# Residue replacements in a minibinder designed against TodS

The target is the sensor histidine kinase TodS from an unclassified Marinobacterium.

Target sequence: MTDDTRKPRILIVEDDEFSQDFISGALDTLAEVSIANSGEQALQKLSDTGQLPDLVVVDIVMYAMNGIEITRYIRHDLSEYKIPVFVLSSHADAAMERITYSAGATVVCKKGLSSQALLQRIRGLLDISFNPHS

Starting binder sequence: MESKEEIVEKFKEAFKEHLKKYPDLLERFKNPKFGYTFNKAAAMGFLYNYADEVENGELVIKVISEVLKDPKSFEKLVKDVLKQ

Every structure and outcome described here comes from computational prediction rather than from measurement.

## Round 1. K33E and M44R

With K33E and M44R introduced, the predicted affinity of the binder for the target falls. Binder loop residue K33 makes a backbone hydrogen bond to target K82, which E33 only grazes. In binder helix 3, M44 rests against target L125 and I128, while R44 keeps I128 but exchanges L125 for G124. A charge may suit this nonpolar patch poorly, although either replacement could be responsible. The starting sequence remains the working design.

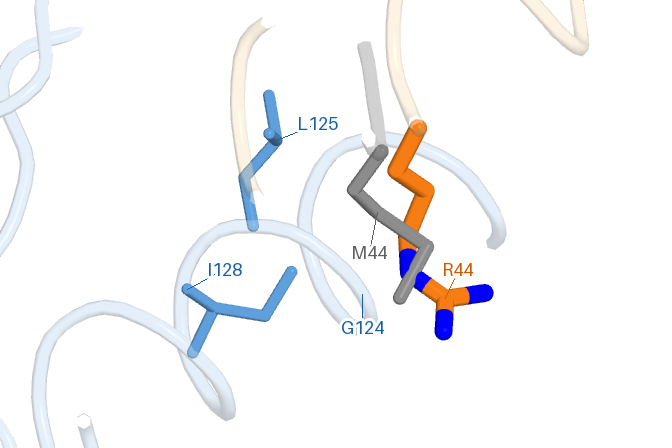
M44R near target G124, L125 and I128, with the old side chain in gray, the new one in orange and target residues in blue. Each close-up shows one of several predicted models, with close polar atoms joined by dashes; a bond that most other predictions lack is treated as absent in the text.

## Round 2. D52L

Predicted affinity with D52L is compromised. D52, in binder helix 3, forms a salt bridge with target R121, whereas leucine only brushes target L113 and R121. Binder N49 gains a hydrogen bond to that arginine, but binder F34 and M44 lose their packing against target R75 and L125, respectively. The missing charge pair is the likeliest cause, and D52 is retained.

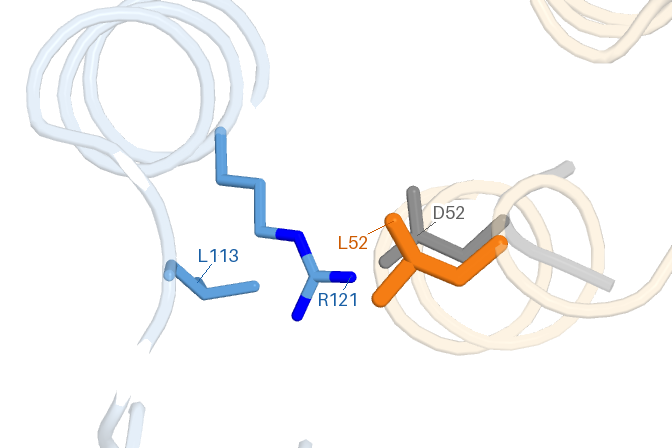
D52L beside target L113 and R121.

## Round 3. H18L

With H18L, the modelled association with the target seems to deteriorate sharply. H18, in binder helix 1, lies against target Y101. The variant cannot be placed reliably on the target, so its contacts are unknown. Leucine lacks the flat, polar ring of histidine, which may be what suits the neighbouring tyrosine. The working design keeps H18.

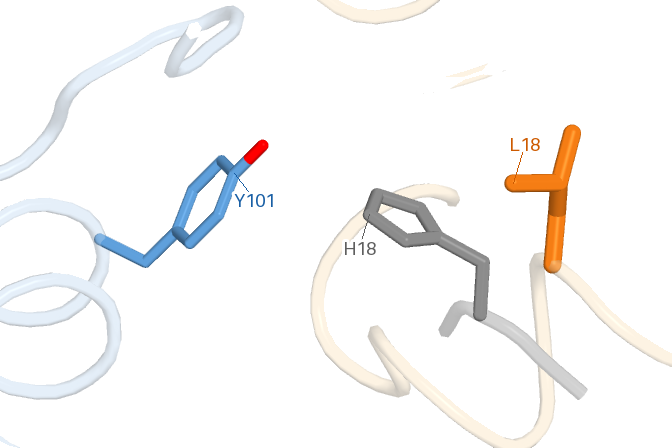
H18L and target Y101, with the variant superimposed on the earlier design's pose.

## Round 4. G45I and Y48N

For the variant with G45I and Y48N, computed affinity declines steeply relative to the working design. In binder helix 3, G45 lightly touches target V107 and L125, while Y48 hydrogen-bonds to the backbone of target Q120 and packs against Q120 and R121. No dependable binding mode emerges for the variant. Isoleucine may crowd the helix, and asparagine offers less reach and surface than tyrosine, but these effects cannot be separated. Neither replacement is kept.

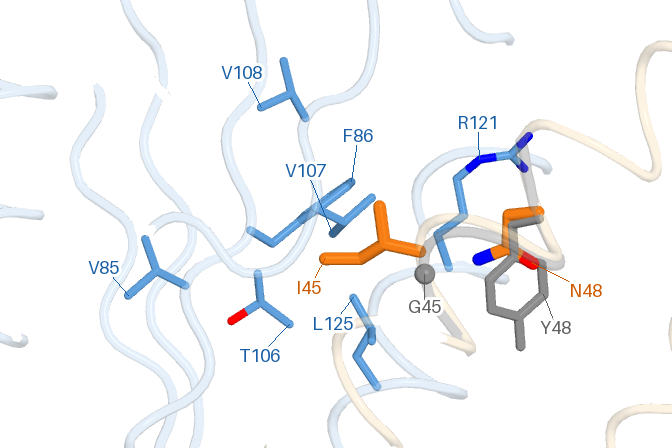
G45I and Y48N overlaid on the earlier design's pose, near target residues including F86, V107, R121 and L125.

## Round 5. N49D and L68G

If N49D and L68G are applied to the binder, binding is expected to go down substantially. N49, in binder helix 3, hydrogen-bonds to the backbone of target V108, and L68, in helix 4, skims target I128. The variant's placement is too uncertain to assign contacts. Aspartate lacks the side-chain hydrogen-bond donor of asparagine, and glycine can destabilize a helix, so either could contribute. Both are discarded.

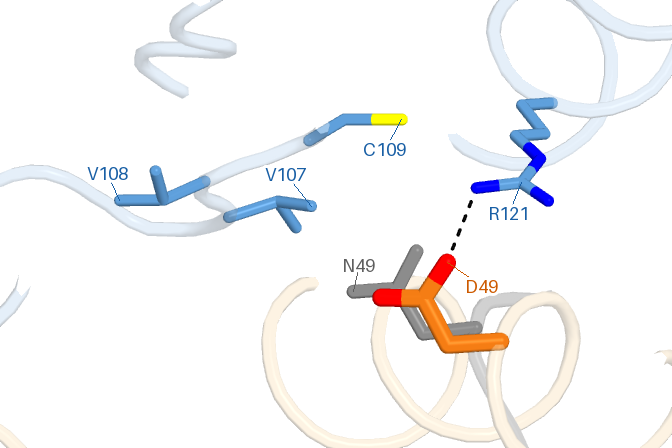
N49D near target V107, V108, C109 and R121.

## Round 6. A42M and G45T

A42M and G45T, applied together, are predicted to yield a much looser binder. The original small residues of binder helix 3 make only glancing contact, A42 with target T106 and G45 with target V107 and L125. Enlarging both leaves no trustworthy model of the complex, perhaps because the helix can no longer sit close to the target. The working design is unchanged.

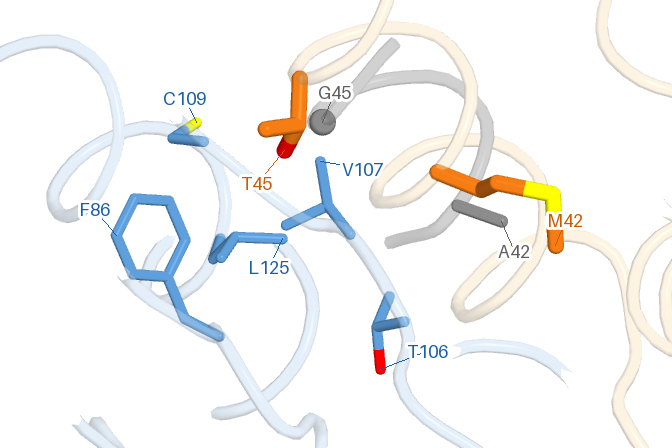
G45T and A42M with target F86, T106, V107, C109 and L125.

## Round 7. E58W

With E58W introduced, predicted affinity holds steady. Neither glutamate nor tryptophan makes a persistent target contact from this position in binder helix 4, which probably explains why so different a side chain is tolerated. Binder N49 gains a hydrogen bond to target R121 without evident benefit. The replacement is not carried forward.

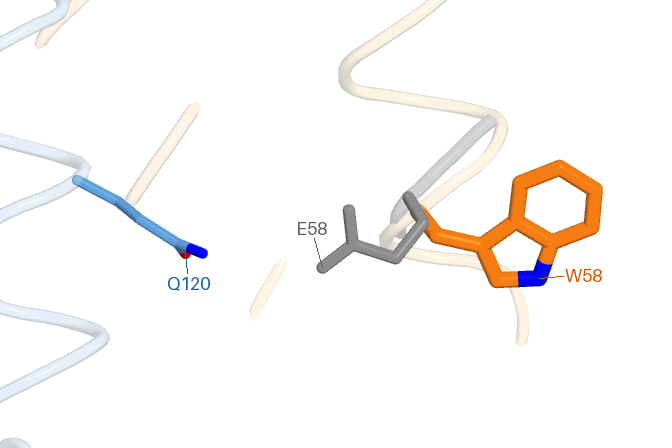
E58W shown with target Q120.

## Round 8. G45L

Computed affinity with G45L is compromised. Binder G45 sits just within reach of target V107 and L125, and with leucine there the binder has no well-defined position on the target. This replacement isolates position 45 and supports the inference that this part of helix 3 has little room for bulk. Glycine stays.

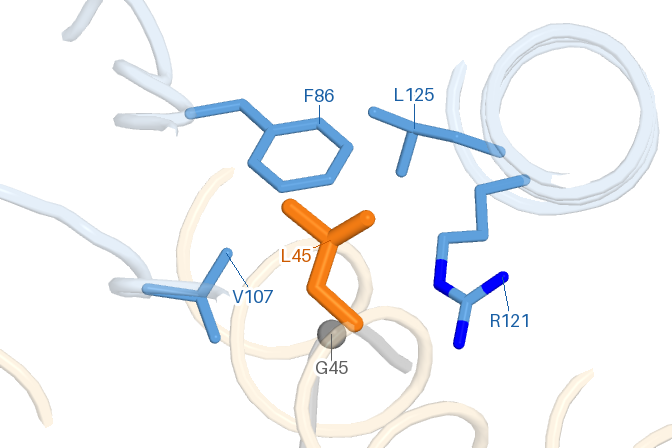
G45L among target F86, V107, R121 and L125.

## Round 9. L47A

With L47A, the modelled association with the target seems to improve greatly. Neither leucine nor alanine at this position of binder helix 3 holds a lasting target contact, so direct contacts do not explain the gain. Elsewhere, binder H18 acquires a hydrogen bond to target Y101, binder L25 reaches target T106, and binder T37 meets target F130. The smaller, helix-favoring alanine may let the binder's helices settle into a better fit. This variant becomes the working design.

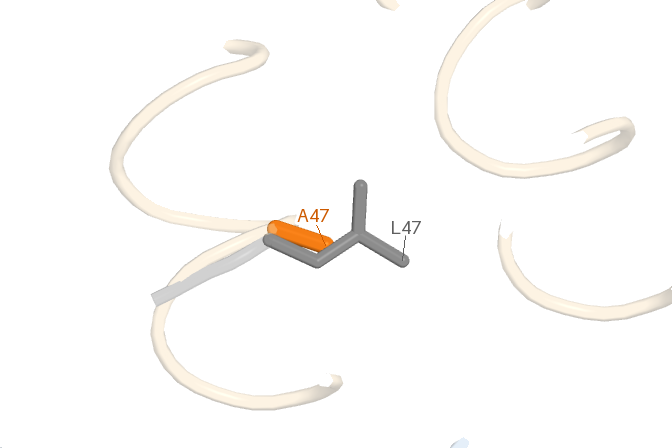
L47A, with no target residue near enough to be drawn.

## Round 10. K40V and A42Y

For the variant with K40V and A42Y, computed affinity declines markedly relative to the new working design. In binder helix 3, K40 hydrogen-bonds to the backbone of target I128, while valine offers only packing there. A42 scarcely reaches target T106 and V107, whereas Y42 bonds to the backbone of target G104 and A105 and lies against A105 and T106. However, binder H18 loses its bond to target Y101, and binder L25 leaves target T106. The bulky ring may shift the binder, or the lost lysine bond may matter. Neither replacement is adopted.

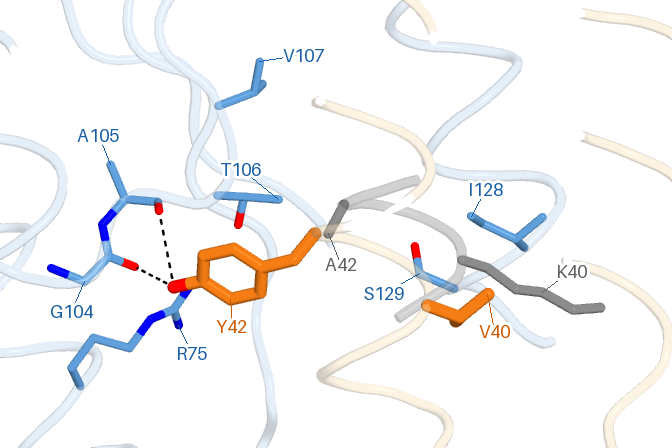
A42Y and K40V near target residues including G104, A105, T106 and I128.

## Round 11. Y48E

If Y48E is applied to the binder, binding is expected to go down. Binder E48 still lies against target R121 and makes a backbone hydrogen bond to it, but the tyrosine's bond to the backbone of target Q120 disappears. So do the contacts that binder H18 and L25 gained in round 9. A negative charge near the arginine apparently does not make up for the reach of tyrosine, and Y48 is kept.

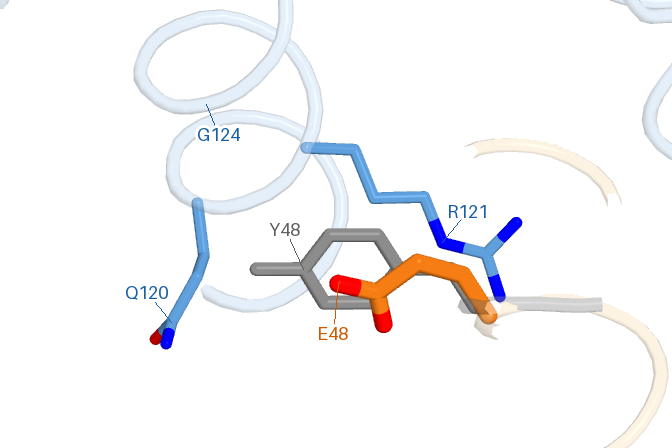
Y48E beside target Q120, R121 and G124.

## Round 12. M44K

M44K, applied to the working design, is predicted to yield a looser binder. Binder M44 contacts target I128, and lysine touches both L125 and I128. Other contacts rearrange, with binder Y36 reaching target H133 and binder L25 leaving target T106. As with arginine in round 1, a plausible cost is placing a charge against hydrophobic side chains. Methionine is retained.

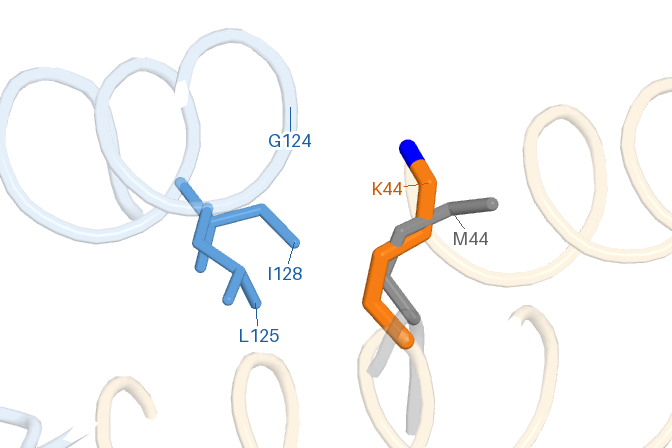
M44K with target G124, L125 and I128.

## Round 13. G45M

With G45M introduced, predicted affinity falls. Binder G45 only grazes target F86 and V107, while methionine packs against both and also against target R121 and L125. Farther away, binder H18 loses its bond to target Y101, and binder F34 moves from target K82 to Y81. The extra bulk may displace the binder, a reading consistent with the other replacements at position 45. The working design keeps glycine.

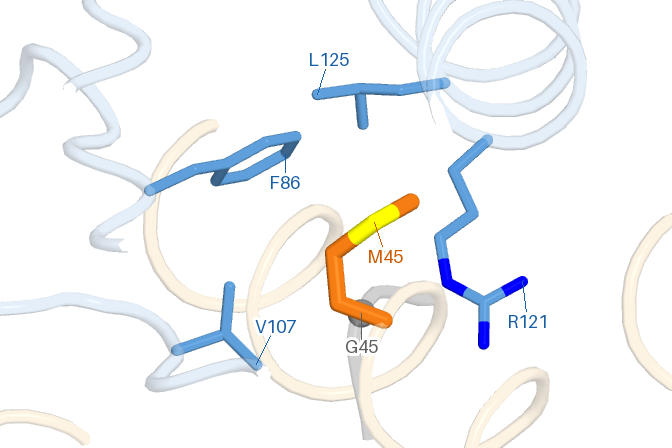
G45M among target F86, V107, R121 and L125.

## Round 14. Y22F and R28G

Predicted affinity with Y22F and R28G is improved. At binder loop position 22, phenylalanine preserves the ring's packing against target E97, R98 and Y101 but gives up the hydrogen bond to E97. In binder helix 2, R28 bonds to the backbone of target Y101 and touches G104, yet also sits near the positive charge of target R75. G28 has no stable target contact. Relief of that repulsion may outweigh the lost bonds, although neither replacement is tested alone. Both join L47A in the working design.

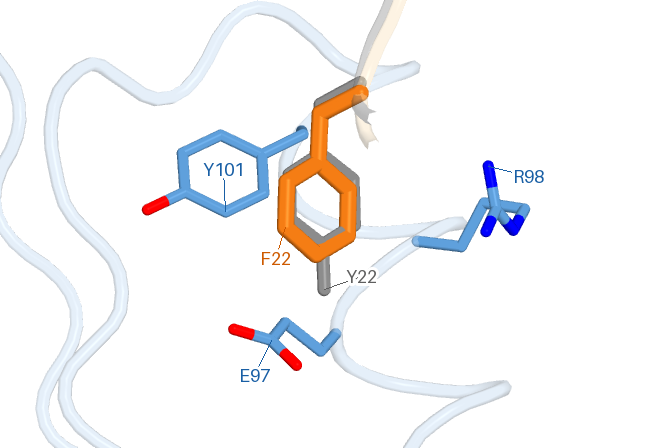
Y22F beside target E97, R98 and Y101.

## Round 15. A41M

With A41M, the modelled association with the target seems to hold. A41, in binder helix 3, nestles against target P84, F86 and L125. Methionine keeps these partners and adds target F130. This hydrophobic site appears to accommodate a longer, flexible side chain without rewarding it, and the working design keeps alanine.

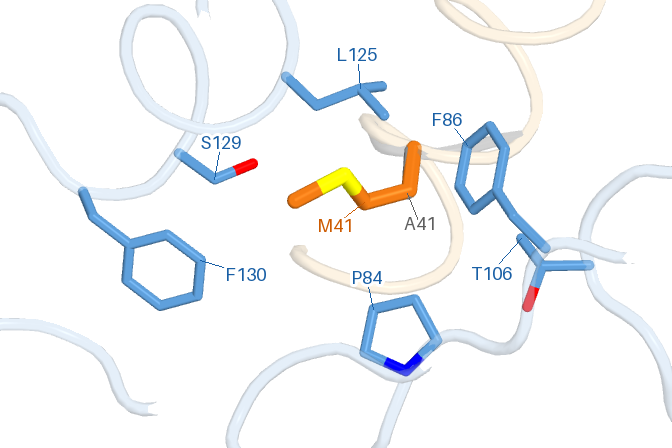
A41M near target residues including P84, F86, L125 and F130.

## Round 16. H18R and F34D

For the variant with H18R and F34D, computed affinity declines sharply relative to the working design. Binder H18 packs against target Y101, whereas R18 hydrogen-bonds to it and forms a salt bridge with target E97. Binder loop residue F34 lies against target R75 and Y81, but D34 only brushes target S79 and K82. Lost aromatic packing may outweigh the new polar contacts, though the share of each replacement is unknown. Both are dropped.

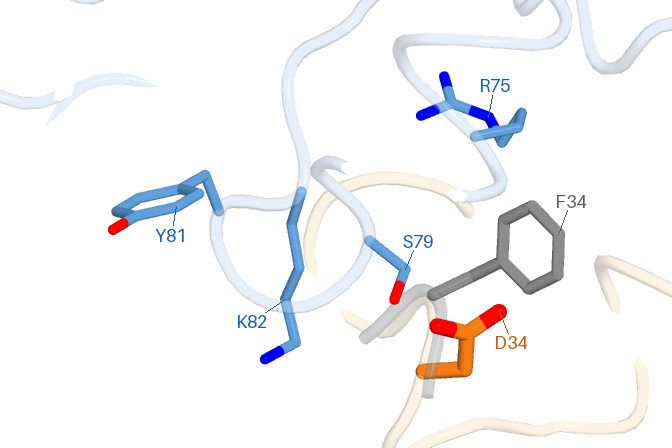
F34D with target R75, S79, Y81 and K82.

## Round 17. F34D and Y48E

If F34D and Y48E are applied to the binder, binding is expected to go down considerably. Binder D34 now forms a salt bridge with target K82, but the packing against target R75 and Y81 is again missing. Binder E48 stays against target R121 and lacks the bond to target Q120. Y48E alone is unfavorable in round 11, on an earlier design, and the larger loss here suggests that removing the F34 ring adds to the cost. The working design stands.

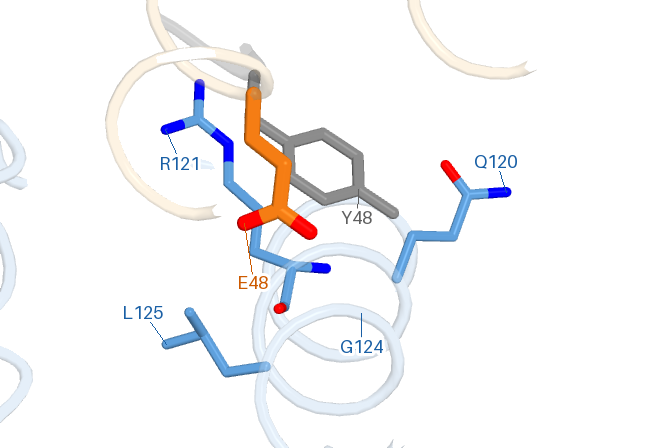
Y48E near target Q120, R121, G124 and L125.

## Round 18. F22Y and F38Y

F22Y and F38Y, applied together, are predicted to yield a looser binder. Binder Y22 keeps its packing and regains the hydrogen bond to target E97. In binder helix 3, Y38 rests against target T106 as phenylalanine does, while nearby A41 loses contact with target F86. Partly burying either hydroxyl could carry a penalty, but the contacts do not settle the cause. Neither replacement is kept.

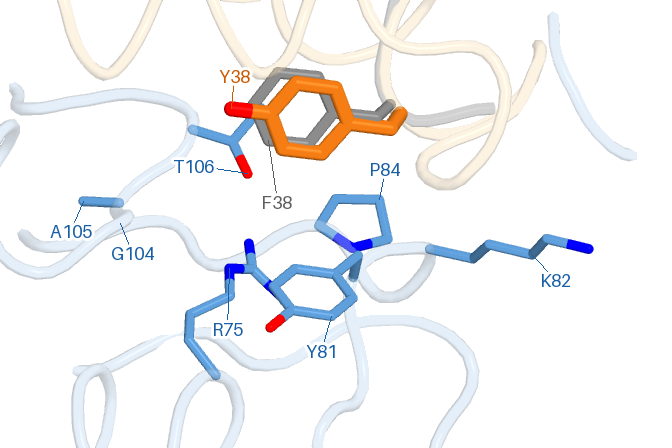
F38Y near target residues including R75, P84 and T106.

## The final design and what the predictions favor

The best design carries Y22F, R28G and L47A. It is predicted to bind far better than the starting design, and its interface is modelled with confidence.

Final binder sequence: MESKEEIVEKFKEAFKEHLKKFPDLLEGFKNPKFGYTFNKAAAMGFAYNYADEVENGELVIKVISEVLKDPKSFEKLVKDVLKQ

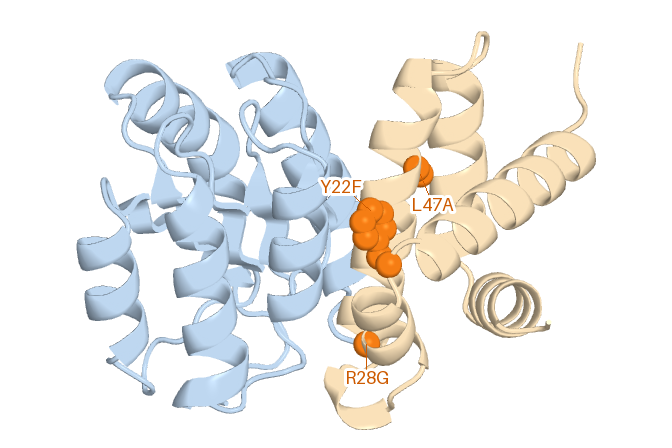
The whole final complex, with the target in pale blue, the binder in pale orange and the replacements Y22F, R28G and L47A as orange spheres.

The predictions favor a binder whose helix 3 lies close against the nonpolar surface formed by target P84, F86, V107, L125 and I128. On the binder, this means glycine at 45, alanine or methionine at 41, an uncharged, hydrophobic residue such as methionine at 44, and probably a small residue at 42. Polar contacts surround this core. Binder K40, Y48 and N49 bond to the target backbone at I128, Q120 and V108, respectively, while binder D52 and K69 pair with target R121 and D127. Single replacements support keeping the tyrosine at 48 and the acid at 52.

Rings are favored on the flanks, with binder H18 and F22 against target Y101, binder F34 against target R75 and Y81, and binder F38 against target T106. The evidence at binder positions 22, 34 and 38 comes only from paired replacements, as does the case for removing the positive charge at 28. Alanine is strongly favored over leucine at binder position 47, even without a direct target contact.

The changes to avoid are added bulk at binder position 45, positive charge at 44 and probably near target R75, and removal of the interface rings or the D52 salt bridge. A new local contact is not enough to improve predicted binding, particularly when contacts elsewhere are lost.